# Editing a minibinder against an archaeal exodeoxyribonuclease (XthA)

Target sequence: MYLPNGSSNSERQAYKDRWIEDMLIWSKQFIDSDEPALLCGDLNIAHQEDDIWNPSGNRKTSGFLIHEREWFTRLLETGWHDLLRIHVGPGKGPYTWWSNRGRARELDRGWRIDYVLANNAAKPLFRSAEVLREGGLVVSDHAPLIVDLEL

Starting minibinder: HPTKVRVTTQVIKVDGMRVARLRVKVDDEPVREFRLPEDRADDPLVVAVGGVVRDLLRAPKVN

Structure prediction before any mutation:
Amino acid sequence: MYLPNGSSNSERQAYKDRWIEDMLIWSKQFIDSDEPALLCGDLNIAHQEDDIWNPSGNRKTSGFLIHEREWFTRLLETGWHDLLRIHVGPGKGPYTWWSNRGRARELDRGWRIDYVLANNAAKPLFRSAEVLREGGLVVSDHAPLIVDLEL
Amino acid sequence: HPTKVRVTTQVIKVDGMRVARLRVKVDDEPVREFRLPEDRADDPLVVAVGGVVRDLLRAPKVN
């Protein structure tokens, strides 16, 4: 997703809102495929309250707006499976990103905004998922998200 | 013999720019790495597991 320099926060949000609808439509081609597929990346949305350290403080923050969370639910309803959440079950975290402010990483004040989603063909091949927190402040404010499959 | 596949996704920083990085490890084969530049770092990648990881085109813009 690309925005010109100098775009306002409202312009950035409007672009994001259009882009995620286009992406959802585009992603449907993989849902009915017999080929196992994983949709991977930083979607810049925390899906549910357990996906963010402070949900009450962020209800008006980009990445946790109600319409973004509803969009993510619609994405899963097309047939994508959120492998990390499935693997770890309900509960706070794990997170994939932490602000550099306020000792957020030390205090685990993060957001889960990186995902690996499986289509129906891939889901039974899934074995494990984890966030590798030791993946390093050196190279990123995001931790690696690792998914293992067996074919 | 099941084929083992490990997929790792991470946004990294290279020379001050955000880069979306995807790594795929298949059995003992060398790791394959795919990257998206900063202006595409929020774009998802779809990995077709039965074949080579591919860098998929973004959804076409609706005119």

All structures here are computed rather than measured, as is every verdict on whether an edit strengthens, weakens or maintains binding.

## Trial 1: K to H at position 13

Q: What does H do in place of K13, on the binder's first strand?

A: Predicted binding is about the same as for the starting design, which is kept. K13 makes a backbone hydrogen bond with target V139, whereas H13 rests against target S140 and hydrogen-bonds to D141. The exchange may roughly balance.

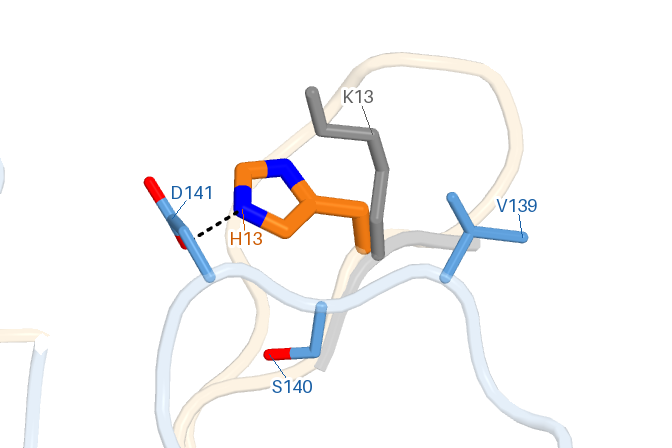
K to H at position 13 near target V139, S140 and D141, with the old side chain gray, the new one orange and target residues blue. Here and below, any dashes link polar atoms that lie close in one sampled model; the text goes by what most predictions agree on, which may be fewer bonds.

## Trial 2: V to P at position 49

Q: How does P fare on the binder's fourth strand?

A: The calculation has no clear preference, so V stays. V49 bonds to the backbone of target P36 and touches P36, L38, L149 and L151. P49, lacking a backbone NH, keeps only the packing on P36 and L151. New contacts elsewhere, with target M1 and F30, may compensate.

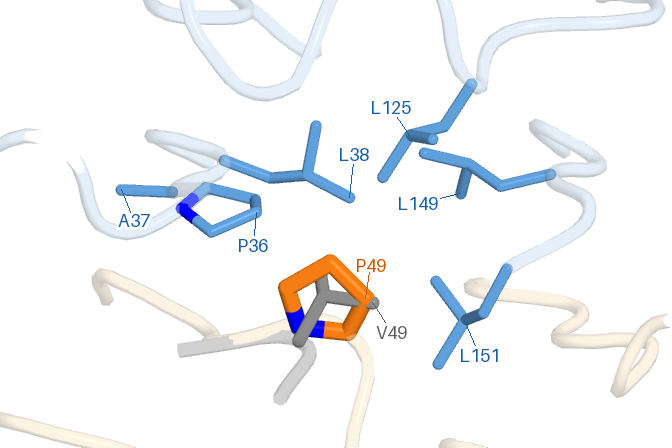
V to P at position 49, with target P36, L38, L149 and L151.

## Trial 3: R to P at position 6

Q: What follows from placing P in the first strand?

A: The design is predicted to bind far worse and is dropped. R6 lies against target I146 and D148 and forms a salt bridge with the latter. P6 holds no lasting contact, and the binder docks differently. Besides removing the charge, P probably distorts a strand that pairs with the target.

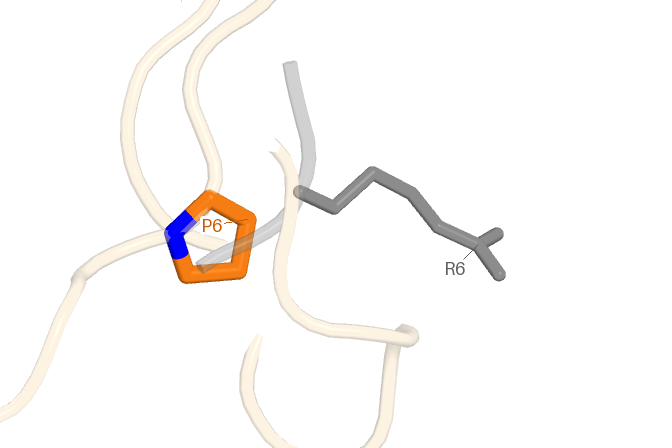
R to P at position 6, with the old binder overlaid on the new pose and no target residue near enough to draw.

## Trial 4: L to M at position 57

Q: How does a more flexible hydrophobic side chain do on the fifth strand?

A: Expected binding hardly changes, and L stays. L57 only grazes target W26 and M57 has no consistent partner, so little seems to be at stake here in this design.

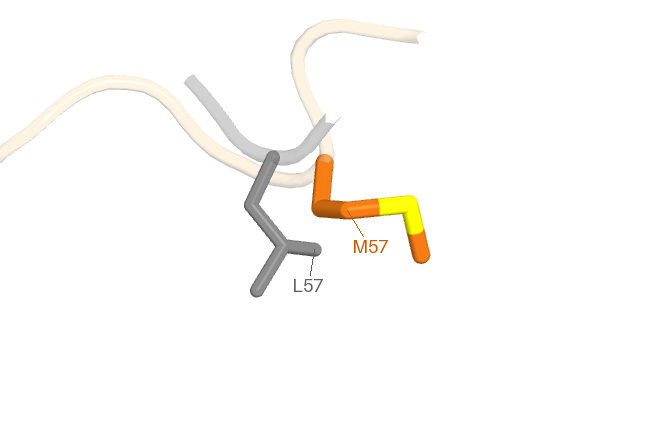
L to M at position 57, with no target residue near enough to draw.

## Trial 5: R to I at position 54

Q: What happens when a charged residue on the fifth strand becomes hydrophobic?

A: The result is expected to be a stronger binder and becomes the best design so far. R54 has no stable target contact, and I54 only brushes target F30, E35 and A37. Elsewhere, binder P44 gains packing on target W26, and binder D55 on W26 and F30. I suits strands, so it may help by settling this segment against the aromatic patch.

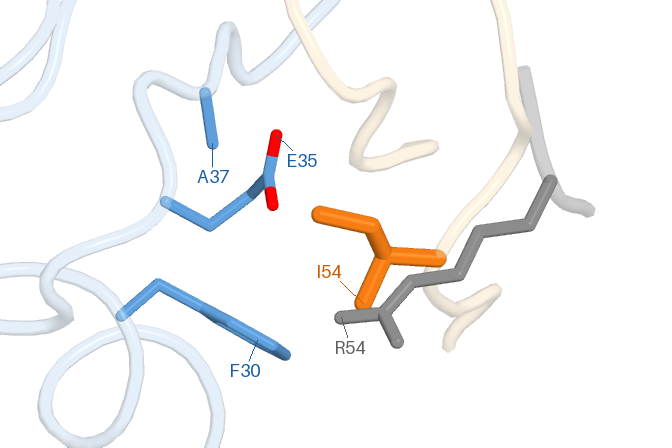
R to I at position 54, with target F30, E35 and A37.

## Trial 6: T to S at position 9

Q: What is the effect of removing a methyl group from the first strand?

A: The calculation disfavors the edit relative to the best design so far, and T stays. Both residues hydrogen-bond to the backbone of target L145, but only T9 also packs against it. Binder D55 loses target W26 and F30 too, so the cost may not be purely local.

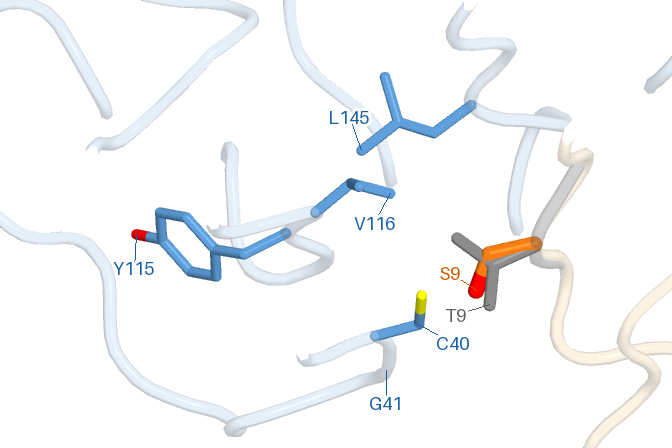
T to S at position 9, with target C40, Y115, V116 and L145.

## Trial 7: T to I at position 8

Q: How does a larger, nonpolar residue fare one position earlier?

A: It is predicted to bind worse and is not kept. Binder T8 and I8 both lie against target I146, so the contacts do not explain the difference.

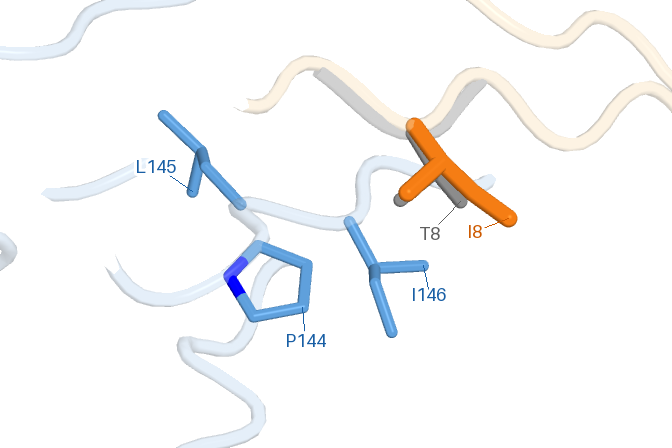
T to I at position 8, with target P144, L145 and I146.

## Trial 8: P to V at position 44

Q: What does V do in the loop before the fourth strand?

A: A weaker binder is expected, so P stays. P44 sits on target M23 and W26, while V44 meets target W19, L39 and L43 instead. Binder D55 leaves target W26 and F30 and nears the like-charged E35. The rigid P ring may be what positions this region.

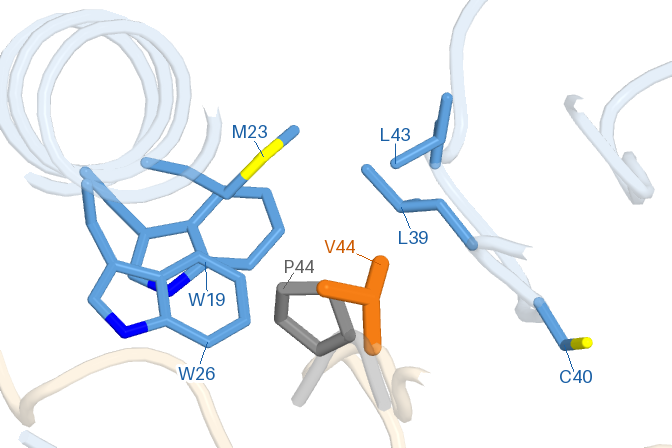
P to V at position 44, with target W19, M23, W26, L39 and L43.

## Trial 9: D to Q at position 43

Q: What comes of a longer, neutral side chain in the same loop?

A: The edit is disfavored by the calculation and set aside. Q43 packs against target W19, which D43 only skims. However, binder P44 and D55 lose target W26, and D55 also loses F30, which may outweigh the local gain.

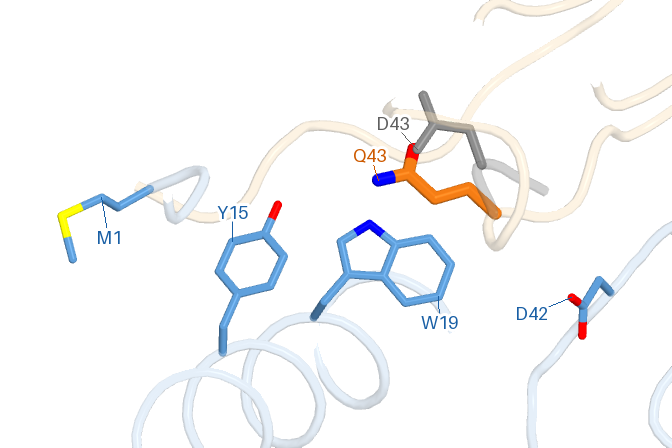
D to Q at position 43, with target M1, Y15, W19 and D42.

## Trial 10: T to N at position 3

Q: How does N fare in the loop before the first strand?

A: This design is predicted to bind worse, and T stays. N3 keeps the backbone hydrogen bond to target L151 but not the packing of T3 against it, plausibly because an amide suits that nonpolar neighbor less well. Binder P44 and D55 again come off target W26.

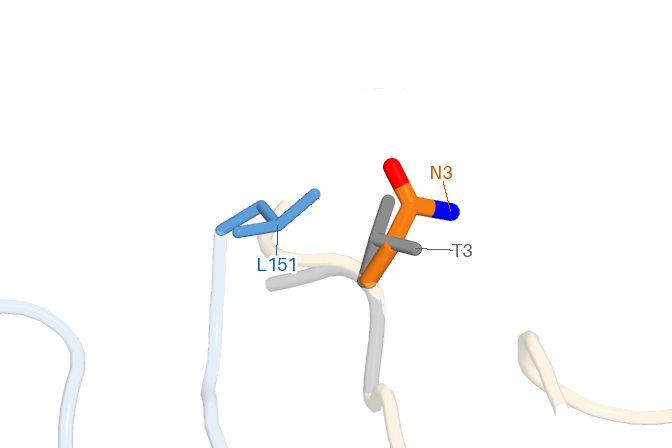
T to N at position 3, with target L151.

## Trial 11: R to E at position 6

Q: What does reversing the charge at this first-strand position do?

A: It gives what is expected to be a weaker binder, so R stays. E6 still touches target I146, but the salt bridge to target D148 gives way to two nearby negative charges. Both replacements of R6 lose this bridge, suggesting that the positive charge matters.

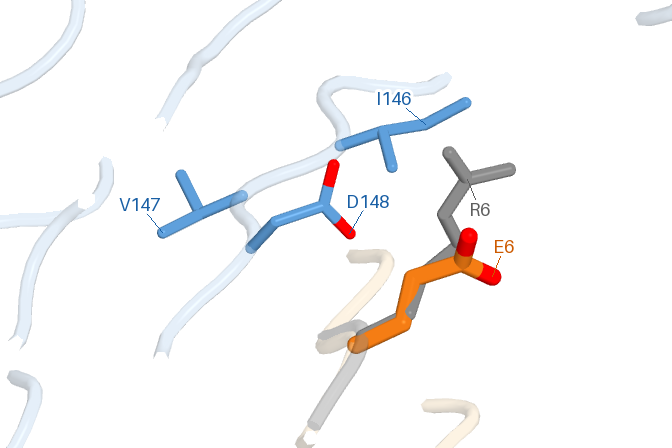
R to E at position 6, with target I146, V147 and D148.

## Trial 12: R to I at position 58

Q: How does I fare further along the fifth strand?

A: The calculation favors it, and this design, carrying I54 and I58, is now the best design so far. R58 grazes target W19, and I58 only grazes W19 and D42, so the benefit is probably indirect. Binder A41 gains a backbone hydrogen bond to target W19, and binder L57 moves from target M23 to L39, while binder K13 loses its bond to target V139. The strand-forming tendency of I may help seat this segment.

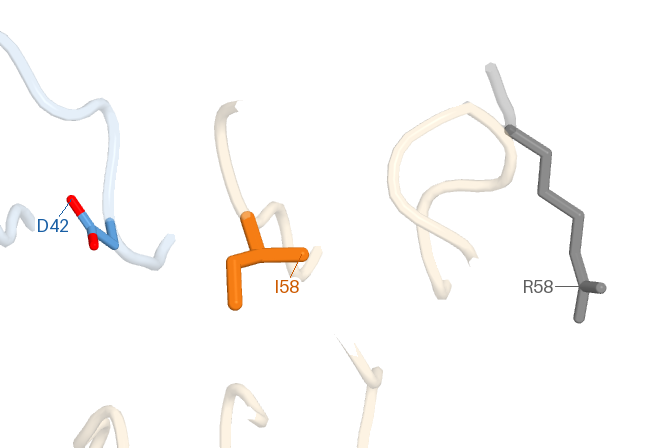
R to I at position 58 near target D42, with the old binder overlaid on the new pose.

## Trial 13: R to V at position 18

Q: What happens when R on the second strand becomes small and nonpolar?

A: A much weaker binder is expected, and R stays. Binder R18 forms a salt bridge with target D42, whereas V18 has no lasting partner. The pose shifts, and the binder's 39–42 loop loses contacts with target Y2, Y15 and W19. The bridge may anchor the arrangement.

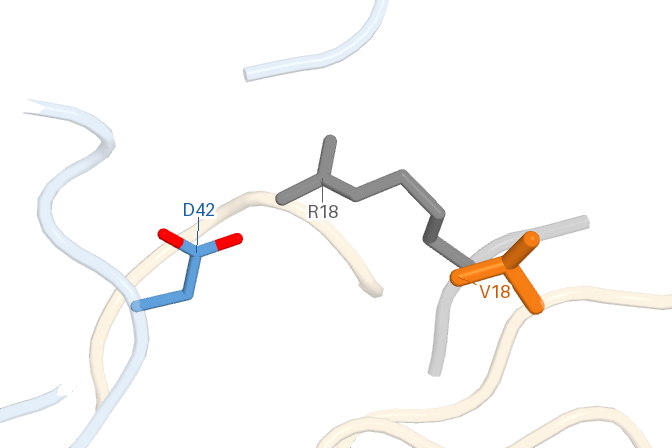
R to V at position 18, with target D42.

## Trial 14: K to D at position 4

Q: What does a charge reversal do early in the first strand?

A: Predicted binding stays about level, and K is retained. K4 makes only glancing contact with target L149 and E150. D4 sits near the like-charged E150, but with no salt bridge to lose, this position appears tolerant.

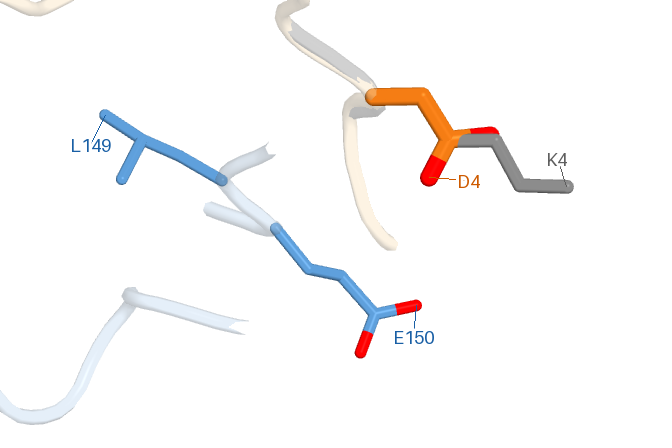
K to D at position 4, with target L149 and E150.

## Trial 15: K to Y at position 13

Q: How does a large aromatic residue do at this first-strand position?

A: The calculation strongly disfavors it, so K stays. K13 now just brushes target V139, while Y13 bonds to its backbone and packs on target S140. Yet the binder shifts, losing contacts with target Y2, Y15 and W19. Since H was tolerated in the starting design, either the greater bulk of Y or the changed background may be responsible.

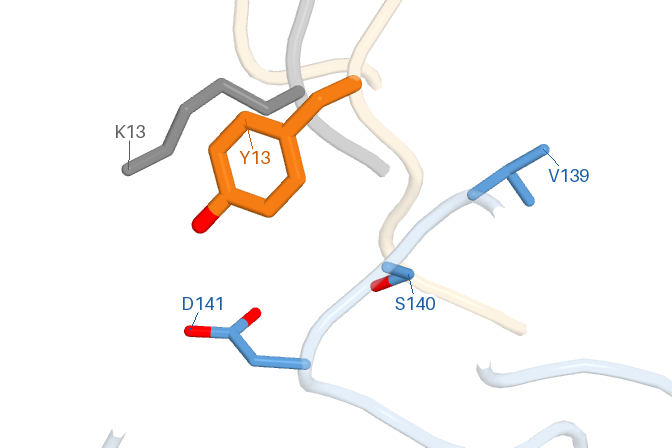
K to Y at position 13, with target V139, S140 and D141.

## Trial 16: T to V at position 8

Q: What does a nonpolar residue shaped like T do in the first strand?

A: The design is predicted to bind about as well, and T stays. V8 lies against target I146 just as T8 does, though contacts with target Y2 and E35 lapse elsewhere. The hydroxyl seems dispensable, and size may explain the result for I, although that edit was made on an earlier design.

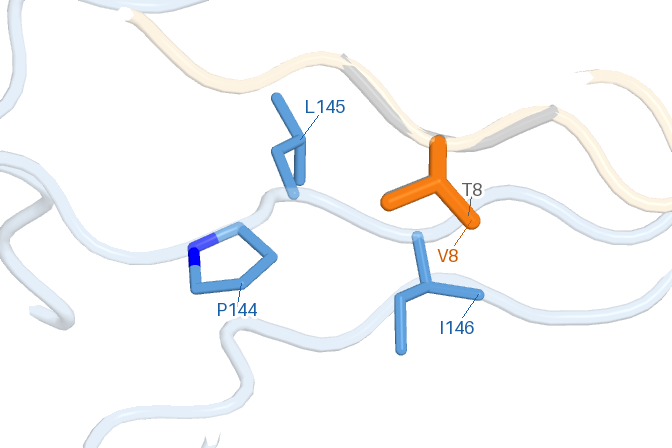
T to V at position 8, with target P144, L145 and I146.

## Trial 17: E to A at position 38

Q: What follows from shortening this loop side chain?

A: The calculation sees little difference, and E is retained. Binder E38 rests on target Y2 and A38 has no regular contact, which suggests that this packing contributes little.

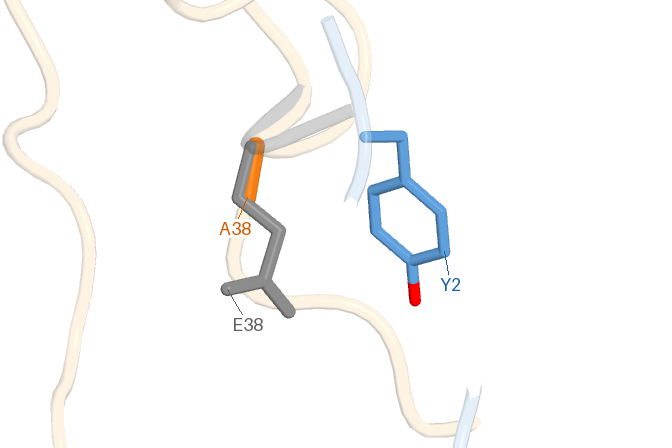
E to A at position 38, with target Y2.

## Trial 18: P to L at position 44

Q: How does L fare in the loop before the fourth strand?

A: It is predicted to bind far worse and is discarded. P44 touches target M23 and W26, while L44 keeps M23 and reaches target L39, G41 and L43. The pose shifts, and binder A41 and D42 lose their hydrogen bonds to target W19 and Y15, respectively. Both V and L give up W26, so hydrophobicity alone does not appear to replace the P ring.

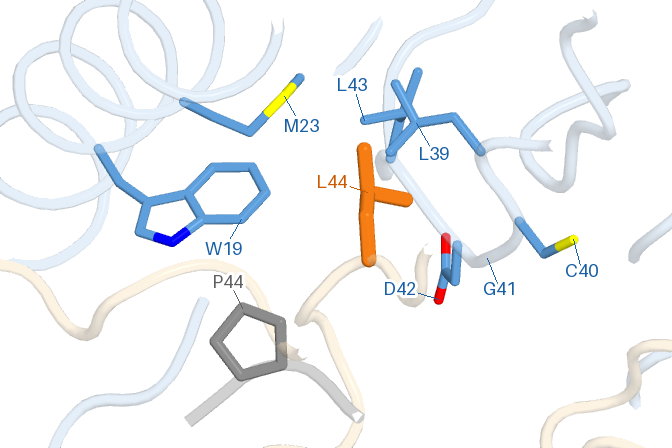
P to L at position 44 near target W19, M23, L39, G41 and L43, with the old binder overlaid on the new pose.

## Trial 19: T to S at position 9

Q: What does this first-strand edit do now that I58 is present?

A: Expected binding is about unchanged, and T stays. As before, S9 keeps the backbone bond to target L145 and loses the packing, and some contacts elsewhere also lapse. This time binder D55 does not lose target W26 and F30, so the cost may depend on the rest of the design.

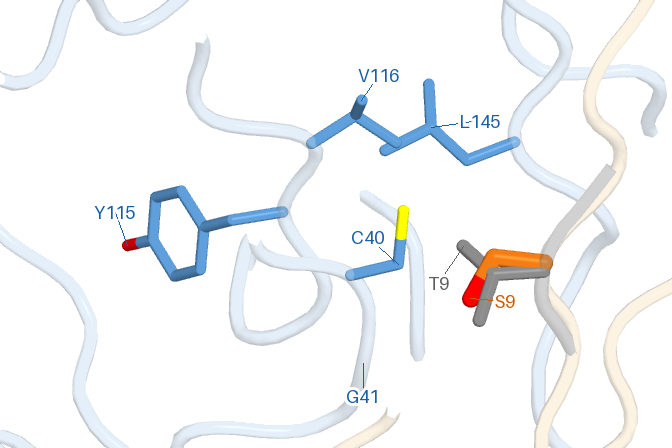
T to S at position 9, with target C40, Y115, V116 and L145.

## The best design

The best design overall carries two edits, R to I at positions 54 and 58: HPTKVRVTTQVIKVDGMRVARLRVKVDDEPVREFRLPEDRADDPLVVAVGGVVIDLLIAPKVN

It is predicted to bind far better than the starting design, with a confidently modelled interface. The binder's fifth strand now pairs with the target's P36–C40 stretch, a role the fourth strand holds in the starting design.

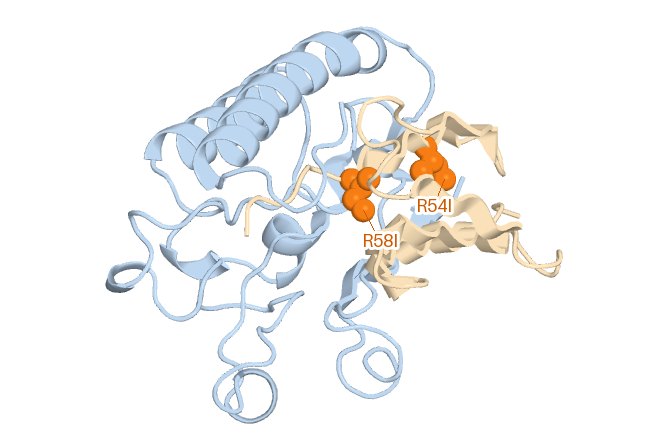
The final complex, with the target pale blue, the binder pale orange and side chains that differ from the start as orange spheres.

## What this target wants from a binder

The predictions favor backbone pairing along two target strands. Binder V5, V7 and T9 bond to target L149, V147 and L145, while binder V53, D55 and L57 bond along target P36–D42. I is favored over R at binder positions 54 and 58, apparently for supporting that strand more than for direct contact.

They also favor positive side chains at binder positions 6 and 18, facing target D148 and D42, and a rigid P at 44 against target M23 and W26. T suits position 3 beside target L151, T or V suits position 8, and T is the safer choice at 9.

The edits to avoid, by these predictions, are those that remove either salt bridge or replace P44, along with N at 3, I at 8, Y at 13 and Q at 43. A new local contact is a poor guide when it comes with losses on target Y15, W19, W26 or F30.